# Editing an antibody Fv against a HicB family antitoxin

The target is a type II toxin-antitoxin system HicB family antitoxin from Betaproteobacteria, possibly a single domain of that protein. Its site combines strands, a helix and an acidic loop.

Target sequence: MSSIERKLKYEIFPEEDVFVARCLDVEVASDGHTDAEAVANLREALTVYFEDPELSFSLELEQDVH

Starting Fv: VH: QVQLVQSGAEVKKPGSSVKVSCKASGGTINKGEVSWVRQAPGQGLEWMGWIIPTLDLTNYAQKFQGRVIITADESSNTAYMELNSLKSEDTAVYYCAKEAESSSERDRPSDRRYLDIWGQGTMVTVSS VL: DIVLTQTPLSLPVSLGDQASISCRSSQSVVDSRGNTFFHWYLQKPGQSPKLLIYKVSNRFSGVPDRFSGSGSGTDFTLKISRVEAEDLGVYFCSQVSGGTITTFGAGTKLELK

In silico complex, binder last:
């Protein structure tokens, strides 16, 4: 059996007094008091979003231009 | 505002297949799920499955597993739903639907999982 | 599999009446983070469904304030304080859970007496 880990992309930006981590592949975002907290919260949100133990994914930062 | 435009009505024989297209304009299919929902005449809505085009990831309703194939072409901004081994019970209007993208401006994040953009529907009639 | 049961299936009204539509789920539709992805759609004759209420009680953009949604856990209600002609059609409840699986209720047809 071969499986390919899905690489999901995200962007991160400050908003008011938090940082927002927003997924670029699906309409899911999270926030936190630091960049790292926001990304950790996004990973947890995506894990719940998919609810699939057979799916593995990683998050890759998109150094994006607006 | 994004719009989803579907291919035209089809008349099919039992045992054949149908492939319905769903093209986005004024926006993209490349964020979030593109869902397919059908409605038999005078009946309710029935979710068939979705694709996340950027991940090539699909999820099918158990009832359609093995008969439905949902695909997408990112470059043409078009999703497809193919239903095989058609029966008279498959006579229905087939919709594609999705959640609109968040604004390009910096919006407060949310998780909504609703379908606010719907195609016009494609009537597929299966008759002998 | 989560089943949504709508009652009534047909709701005859006079214009100006209050209307109430119930939807019950076979199990809780609250996810492990406490979110409830429960929505209401209206389908008018000859049209695609339109989103009306999302996440239990939030009115979608452009939806009049005579529409309100409520509920928790397994029991959900849509209320229309004063029915207008433009409100006639079929109302569907919907939920999203279990790896983004969507289900719909069978629909409630709001129609004139």
């Amino acid at each position: 059996m071969s499986s390919i880990e899905r690489k999901l992309k995200y962007e991160i930006f400050p908003e008011e007094d938090v940082f927002v981590a927003r997924c670029l592949d699906v309409e899911v975002a999270s926030d936190g008091h630091t960049d790292a907290e926001a990304v950790a919260n996004l990973r947890e949100a995506l894990t719940v979003y998919f609810e699939d133990p057979e799916l593995s994914f990683s998050l890759e930062l998109e150094q994006d231009v607006h | 505002q994004v719009q989803l435009v579907q291919s035209g009505a089809e008349v099919k024989k039992p045992g054949s297949s149908v492939k319905v297209s769903c093209k986005a304009s004024g926006g993209t299919i490349n964020k979030g799920e593109v869902s397919w929902v059908r409605q038999a005449p005078g009946q309710g809505l029935e979710w068939m499955g979705w694709i996340i085009p950027t991940l090539d990831l699909t999820n099918y309703a158990q009832k359609f597993q093995g008969r439905v194939i949902i695909t997408a072409d990112e470059s043409s901004n078009t999703a497809y739903m193919e239903l095989n081994s058609l029966k008279s019970e498959d006579t229905a209007v087939y919709y594609c639907a999705k959640e609109a993208e968040s604004s390009s401006e910096r919006d407060r994040p949310s998780d909504r999982r609703y379908l606010d953009i719907w195609g016009q529907g494609t009537m597929v009639t299966v008759s002998s | 599999d989560i089943v949504l049961t709508q009652t009534p299936l047909s709701l005859p009204v006079s214009l100006g009446d209050q209307a109430s539509i119930s939807c019950r789920s076979s199990q809780s539709v609250v996810d492990s983070r406490g979110n409830t992805f429960f929505h209401w759609y209206l389908q008018k004759p000859g049209q695609s469904p339109k989103l009306l209420i999302y996440k239990v009680s939030n009115r979608f953009s452009g939806v009049p304030d005579r529409f309100s949604g409520s509920g928790s856990g397994t029991d959900f209600t849509l209320k229309i304080s004063r029915v207008e002609a433009e409100d006639l059609g079929v109302y569907f409840c919907s939920q999203v859970s279990g790896g983004t699986i969507t289900t719909f209720g069978a629909g409630t047809k709001l129609e004139l007496k």

All structures and outcomes here are computed, and none rests on a binding measurement. Numbering is sequential along each chain. Binder residues carry the label VH or VL, and unlabelled residues belong to the target.

Initially, CDR-H1 and CDR-H2 meet the loop from L24 to E27, while CDR-H3 and VL reach helix residue Y49. Each variant is built from the running best and compared with it.

## VH G32H and VH L55R

Changing G to H at VH position 32 and L to R at VH position 55 is predicted to weaken binding greatly. In CDR-H1, the glycine makes a backbone hydrogen bond with the backbone of D25. In CDR-H2, the leucine rests against L8 and D25 while its backbone bonds to R6. The variant cannot be placed reliably, so crowding by the larger side chains is only a possible explanation. The starting design stays.

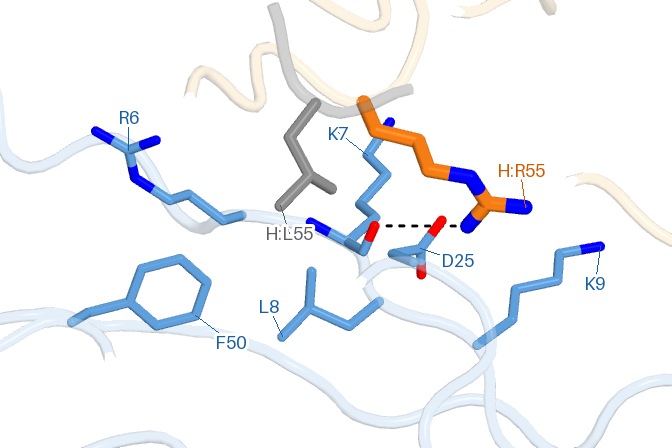
VH L55R near target R6, L8 and D25, with the old side chain gray, the new one orange and target residues blue. Dashes in these pictures mark polar contacts in a single prediction; the discussion ignores those that don't recur across predictions.

## VH P109Y and VL T100S

With P to Y at VH position 109 and T to S at VL position 100, predicted binding is about unchanged. The CDR-H3 proline lies against A29, whereas tyrosine finds no lasting partner. In CDR-L3, the smaller serine only grazes Y49, which threonine leans on. New contacts from VH R108 to V20 and VL D31 to V48 may offset these losses. Neither edit is kept.

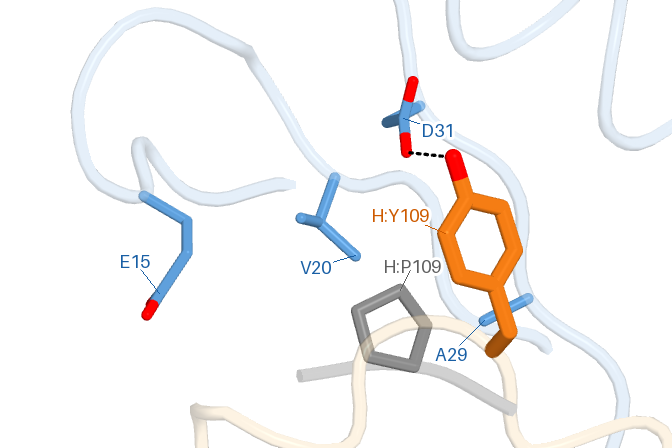
VH P109Y with target V20, A29 and D31.

## VH G32K and VL D31Y

The predicted effect of G to K at VH position 32 with D to Y at VL position 31 is strongly negative. The CDR-L1 aspartate only brushes V48, while the glycine bonds to D25. Lysine might seem suited to an acidic loop, but close backbone pairing may leave it no room. No reliable pose emerges to test that idea, and the pair is dropped.

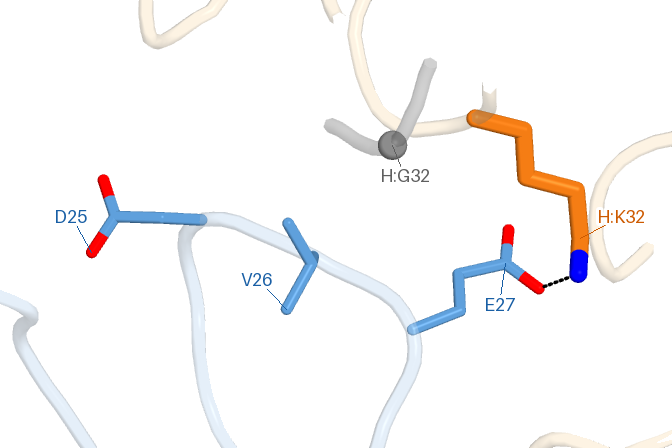
VH G32K beside target D25, V26 and E27.

## VH I52Y and VH R106S

Replacing I with Y at VH position 52 and R with S at VH position 106 is expected to hurt badly. The CDR-H2 isoleucine sits against hydrophobic V26 and F50, while the CDR-H3 arginine hardly reaches E15. A tyrosine ring may fit poorly between those hydrophobic residues, though the variant's placement is too uncertain to tell. Both edits are discarded.

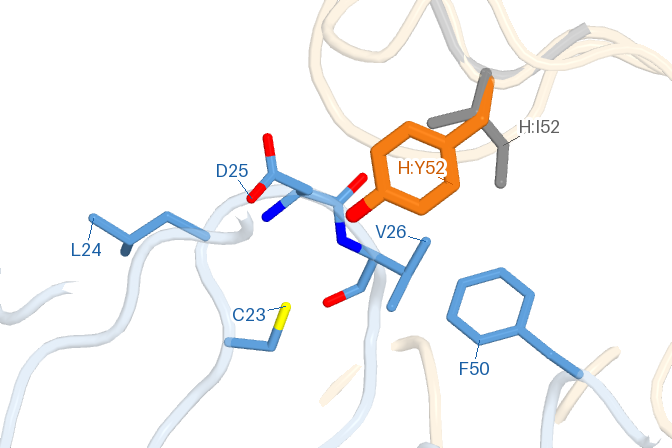
VH I52Y near target V26 and F50, with the variant laid onto the earlier design's pose.

## VH L55Y and VL R33Y

L to Y at VH position 55, together with R to Y at VL position 33, is predicted to weaken binding sharply. The leucine fits against L8 and D25, and the CDR-L1 arginine lies along helix residues A45 and V48. Rigid rings may suit these surfaces less well, but there is no trustworthy pose to inspect. The starting design remains the running best.

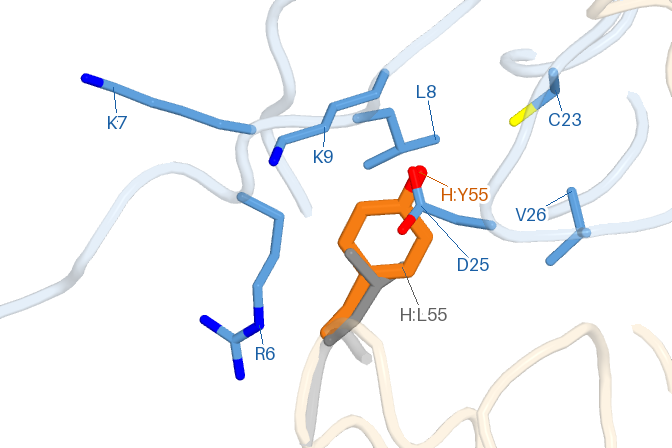
VH L55Y near target R6, L8 and D25, with the variant laid onto the earlier design's pose.

## VH D107S and VH D111E

Changing D to S at VH position 107 and D to E at VH position 111 is expected to help. Both sit in CDR-H3 and make only faint contact. Position 107 shifts from E15 toward F13 and R22, while position 111 stays near E27, V28 and Y49.

The clearer changes are nearby: VH R108 settles against target D31 and VH P109 against R22, although the contacts of VH K31 with V26 and VH E99 with E27 are lost. Removing a negative charge near E15 may let the loop sit better, but neither edit can be credited alone. This variant becomes the running best.

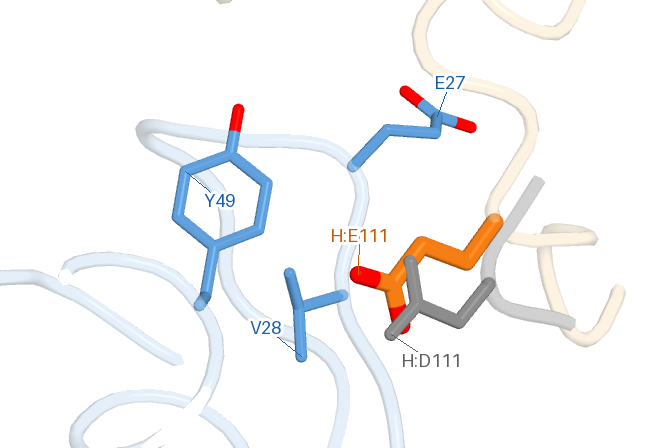
VH D111E beside target E27, V28 and Y49.

## VH E111V and VL T100V

For E to V at VH position 111 and T to V at VL position 100, the predicted effect is negative. VH V111 presses against V28 and Y49, which glutamate only skims, and VL V100 maintains threonine's contact with Y49. However, VH R108 loses its salt bridge to target D31, and VH P109 leaves R22. Those losses may outweigh the added hydrophobic contact, and the edits are not kept.

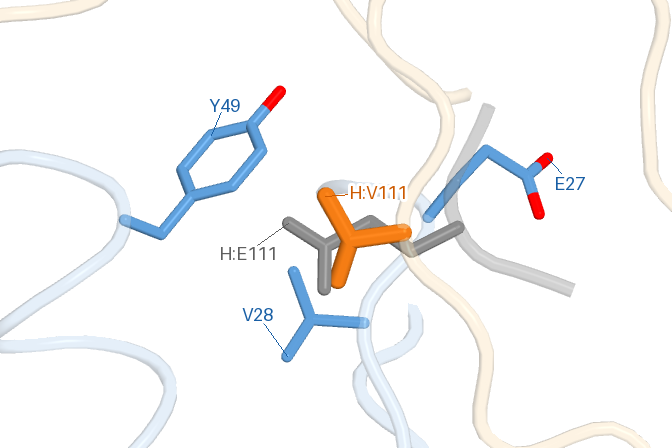
VH E111V beside target E27, V28 and Y49.

## VH R108K and VL T100G

R to K at VH position 108, combined with T to G at VL position 100, is predicted to strengthen binding. Lysine preserves the salt bridge to target D31 and lies across V20, A29 and S30, where its slimmer tip may fit better than arginine's.

Glycine gives up most of threonine's contact with Y49. Meanwhile, VH E111 closes against that tyrosine, VH R113 hydrogen-bonds to its backbone, and VH K31 regains V26. Removing the VL side chain may make room for CDR-H3, though the edits' contributions cannot be separated. Both enter the running best.

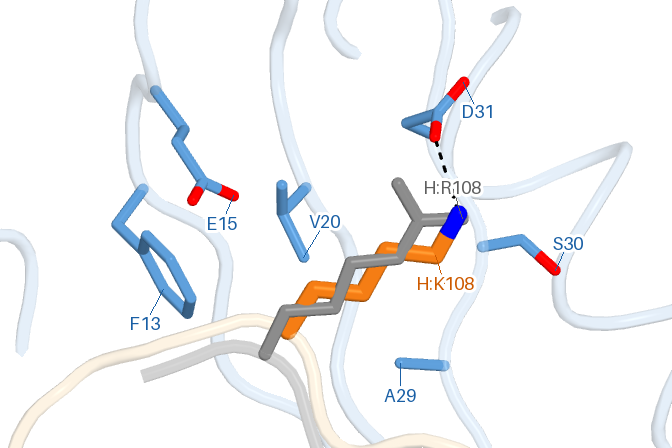
VH R108K with target V20, A29, S30 and D31.

## VH T54N and VH R113K

The predicted effect is strongly negative for T to N at VH position 54 with R to K at VH position 113. In CDR-H2, asparagine retains threonine's hydrogen bond to D25. In CDR-H3, lysine still touches Y49 but lacks arginine's bond to its backbone, and VH K108 loses A29. Arginine's broad hydrogen-bonding tip may matter here beyond its charge. The pair is set aside.

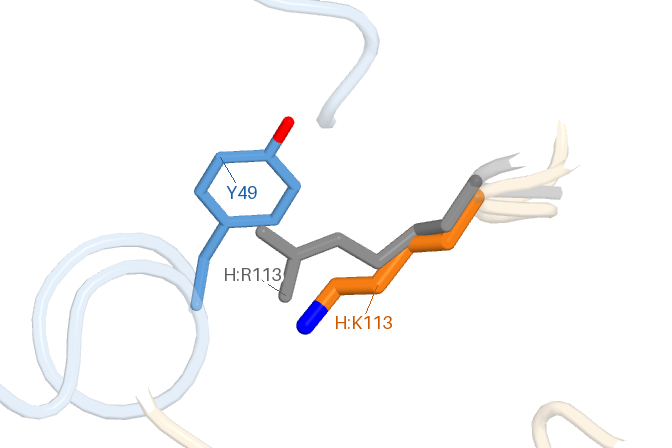
VH R113K beside target Y49.

## VH R106Y and VH R113P

Changing R to Y at VH position 106 and R to P at VH position 113 is expected to hurt considerably. In the running best, VH R106 forms a salt bridge with E11 and rests on F13. Tyrosine contacts F13 and V20 but loses the bridge. Proline stays against Y49 yet cannot donate a hydrogen bond to its backbone.

Farther away, VH K31 loses its bond to C23, VH D56 its bond to R6, and VH L57 its contact with F50. A new salt bridge from VH R112 to E51 apparently cannot compensate, so the running best stands.

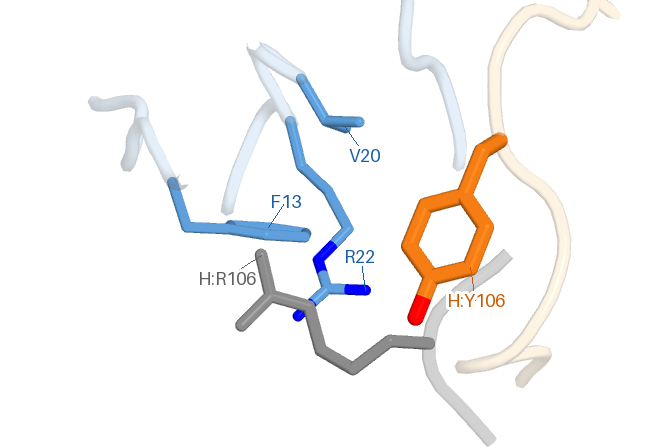
VH R106Y near target F13, V20 and R22, with the old binder laid onto the new pose.

## VH T54S and VH E111D

T to S at VH position 54 with E to D at VH position 111 is predicted to weaken binding. Serine keeps the hydrogen bond to D25, but the shorter aspartate scarcely reaches Y49, which glutamate lies against. VH E33 also loses its close fit with Y49, and VH K31 slips from C23 and V26. Shortening these side chains may loosen their surroundings. Neither edit is adopted.

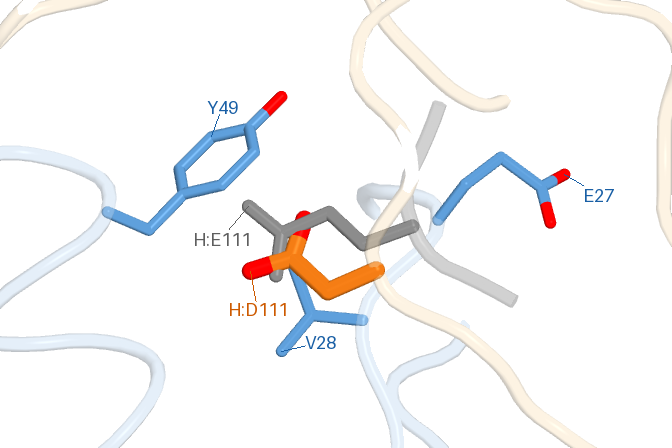
VH E111D beside target E27, V28 and Y49.

## VH N30M and VH E111I

With N to M at VH position 30 and E to I at VH position 111, the predicted effect is negative. The CDR-H1 asparagine grazes L24, and methionine makes no stable contact. Isoleucine adds V28 to the contact with Y49, and VL R33 gains a salt bridge to E44. Yet VH K31 loses its bond to C23 and its close fit against V26 and E27. As with valine, more hydrophobic contact at VH position 111 accompanies losses elsewhere. The variant is dropped.

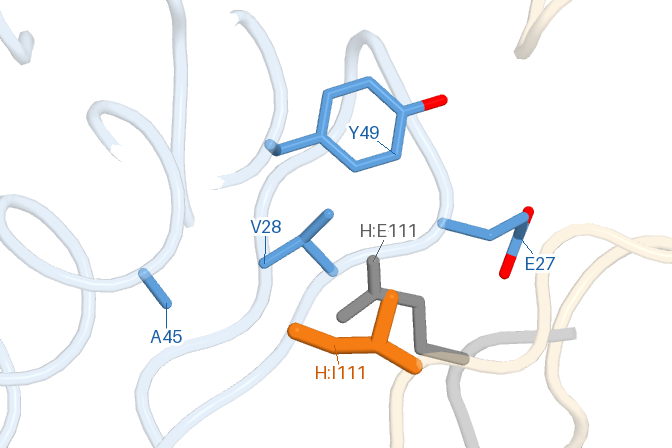
VH E111I among target E27, V28, A45 and Y49.

## VH S102E and VH R106Y

S to E at VH position 102 and R to Y at VH position 106 leave predicted binding essentially level. Glutamate keeps this CDR-H3 position's backbone bond to E27 but replaces serine's side-chain bond with a nearby like charge. Tyrosine loses arginine's contacts with E11 and F13. The contacts do not explain why this costs so little.

The result does suggest that VH R113P drove the earlier large decline alongside VH R106Y, although no variant isolates it. The running best is unchanged.

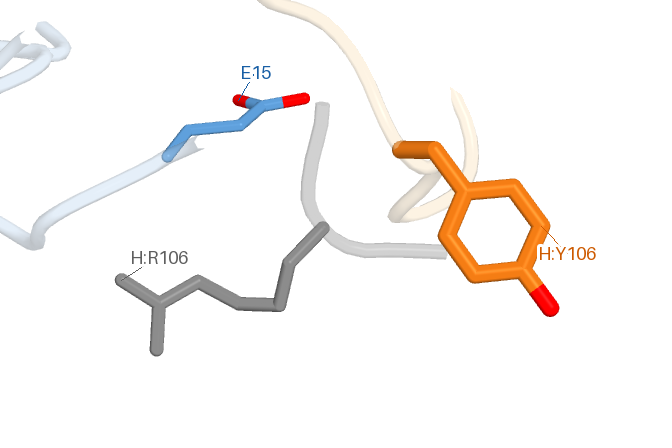
VH R106Y and target E15, with the old binder laid onto the new pose.

## VH L55K and VL R33F

Replacing L with K at VH position 55 and R with F at VL position 33 is predicted to weaken binding severely. The leucine nestles against R6, L8 and D25, and the arginine against A45 and V48. The variant has no dependable pose. Like arginine and tyrosine at VH position 55, lysine may fit less well than compact leucine, but the VL edit could also be responsible. Both are discarded.

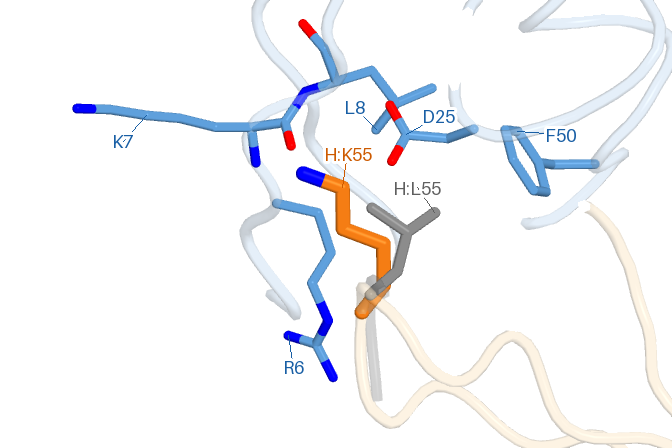
VH L55K near target R6, L8 and D25, with the variant laid onto the earlier design's pose.

## VH G32R and VH E111L

G to R at VH position 32 with E to L at VH position 111 is expected to hurt greatly. Leucine maintains contact with Y49. Arginine reaches E27, but glycine's backbone bond to D25 disappears, and neighbouring VH K31 loses its hold on C23, V26 and E27. Together with the histidine and lysine variants, this suggests that a large side chain at VH position 32 prevents close approach to the loop. The pair is not kept.

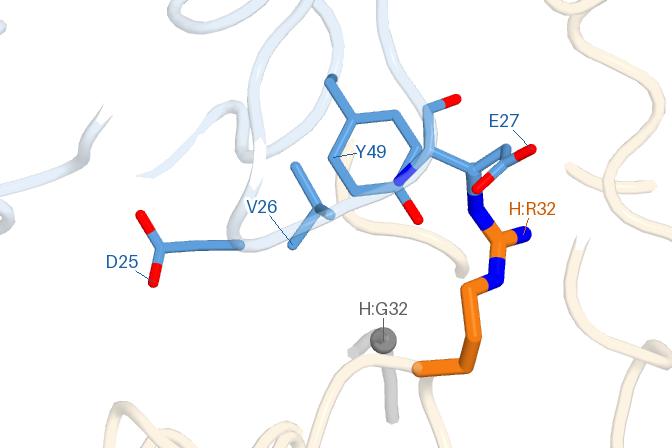
VH G32R with target D25, V26, E27 and Y49.

## VH S107D and VH E111D

For S to D at VH position 107 and E to D at VH position 111, which restore the starting residues, the predicted effect is negative. VH D107 drifts from F13 and R22 toward acidic E15, VH D111 retreats from Y49, and VH K108 loses A29. Serine and glutamate thus remain the preferred pair, perhaps because they position CDR-H3 better, and both stay.

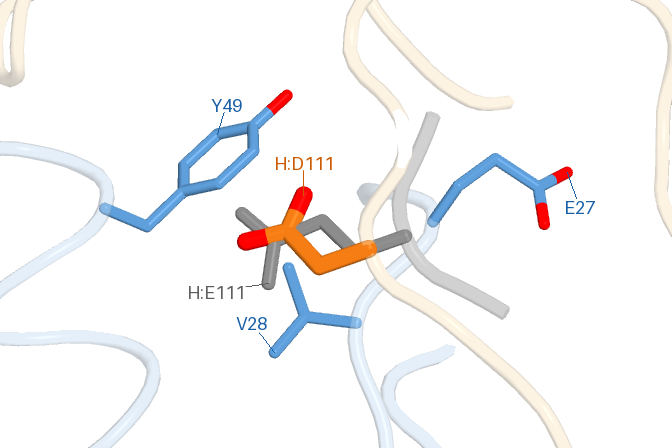
VH E111D near target E27, V28 and Y49.

## The resulting design

The overall best carries VH D107S, VH R108K, VH D111E and VL T100G. It is predicted to bind far more strongly than the start, with moderate confidence in the modelled interface.

Final Fv: VH: QVQLVQSGAEVKKPGSSVKVSCKASGGTINKGEVSWVRQAPGQGLEWMGWIIPTLDLTNYAQKFQGRVIITADESSNTAYMELNSLKSEDTAVYYCAKEAESSSERSKPSERRYLDIWGQGTMVTVSS VL: DIVLTQTPLSLPVSLGDQASISCRSSQSVVDSRGNTFFHWYLQKPGQSPKLLIYKVSNRFSGVPDRFSGSGSGTDFTLKISRVEAEDLGVYFCSQVSGGGITTFGAGTKLELK

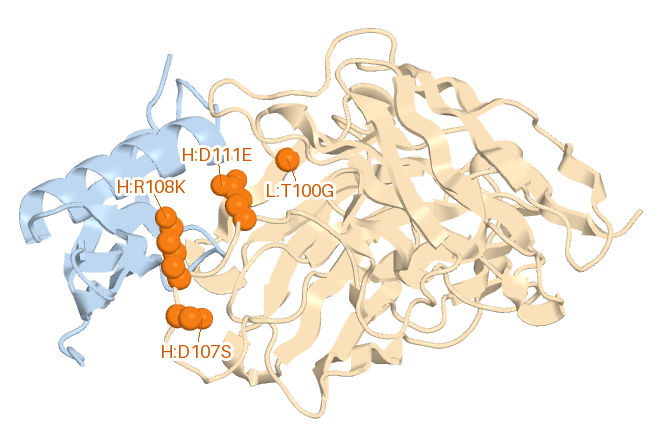
The final complex, with the target pale blue, the binder pale orange and side chains that differ from the start shown as orange spheres.

## What the predictions favor at this target

Because every variant combines edits, preferences at single positions are inferences.

At the acidic loop, the predictions favor VH G32 for backbone pairing with D25, VH T54 for a hydrogen bond to D25, and positive VH K31 for a salt bridge to E27. Alongside, aliphatic VH I52, VH L55 and VH L57 cover the hydrophobic surface of L8, V26 and F50.

On the strands, they favor a slender positive side chain, VH K108, crossing V20, A29 and S30 to reach target D31, with neutral VH S107 beside it. Around Y49, they favor hydrogen bonds from VH E33 and VH R113, the reach of VH E111, and space left by VL G100. Flexible VL R33 lies along A45 and V48.

The predictions argue against large side chains at VH position 32, aromatic rings at VH positions 52 and 55 or VL position 33, and positive charge at VH position 55. They also disfavor replacing VH R113, or making VH position 111 shorter or hydrophobic.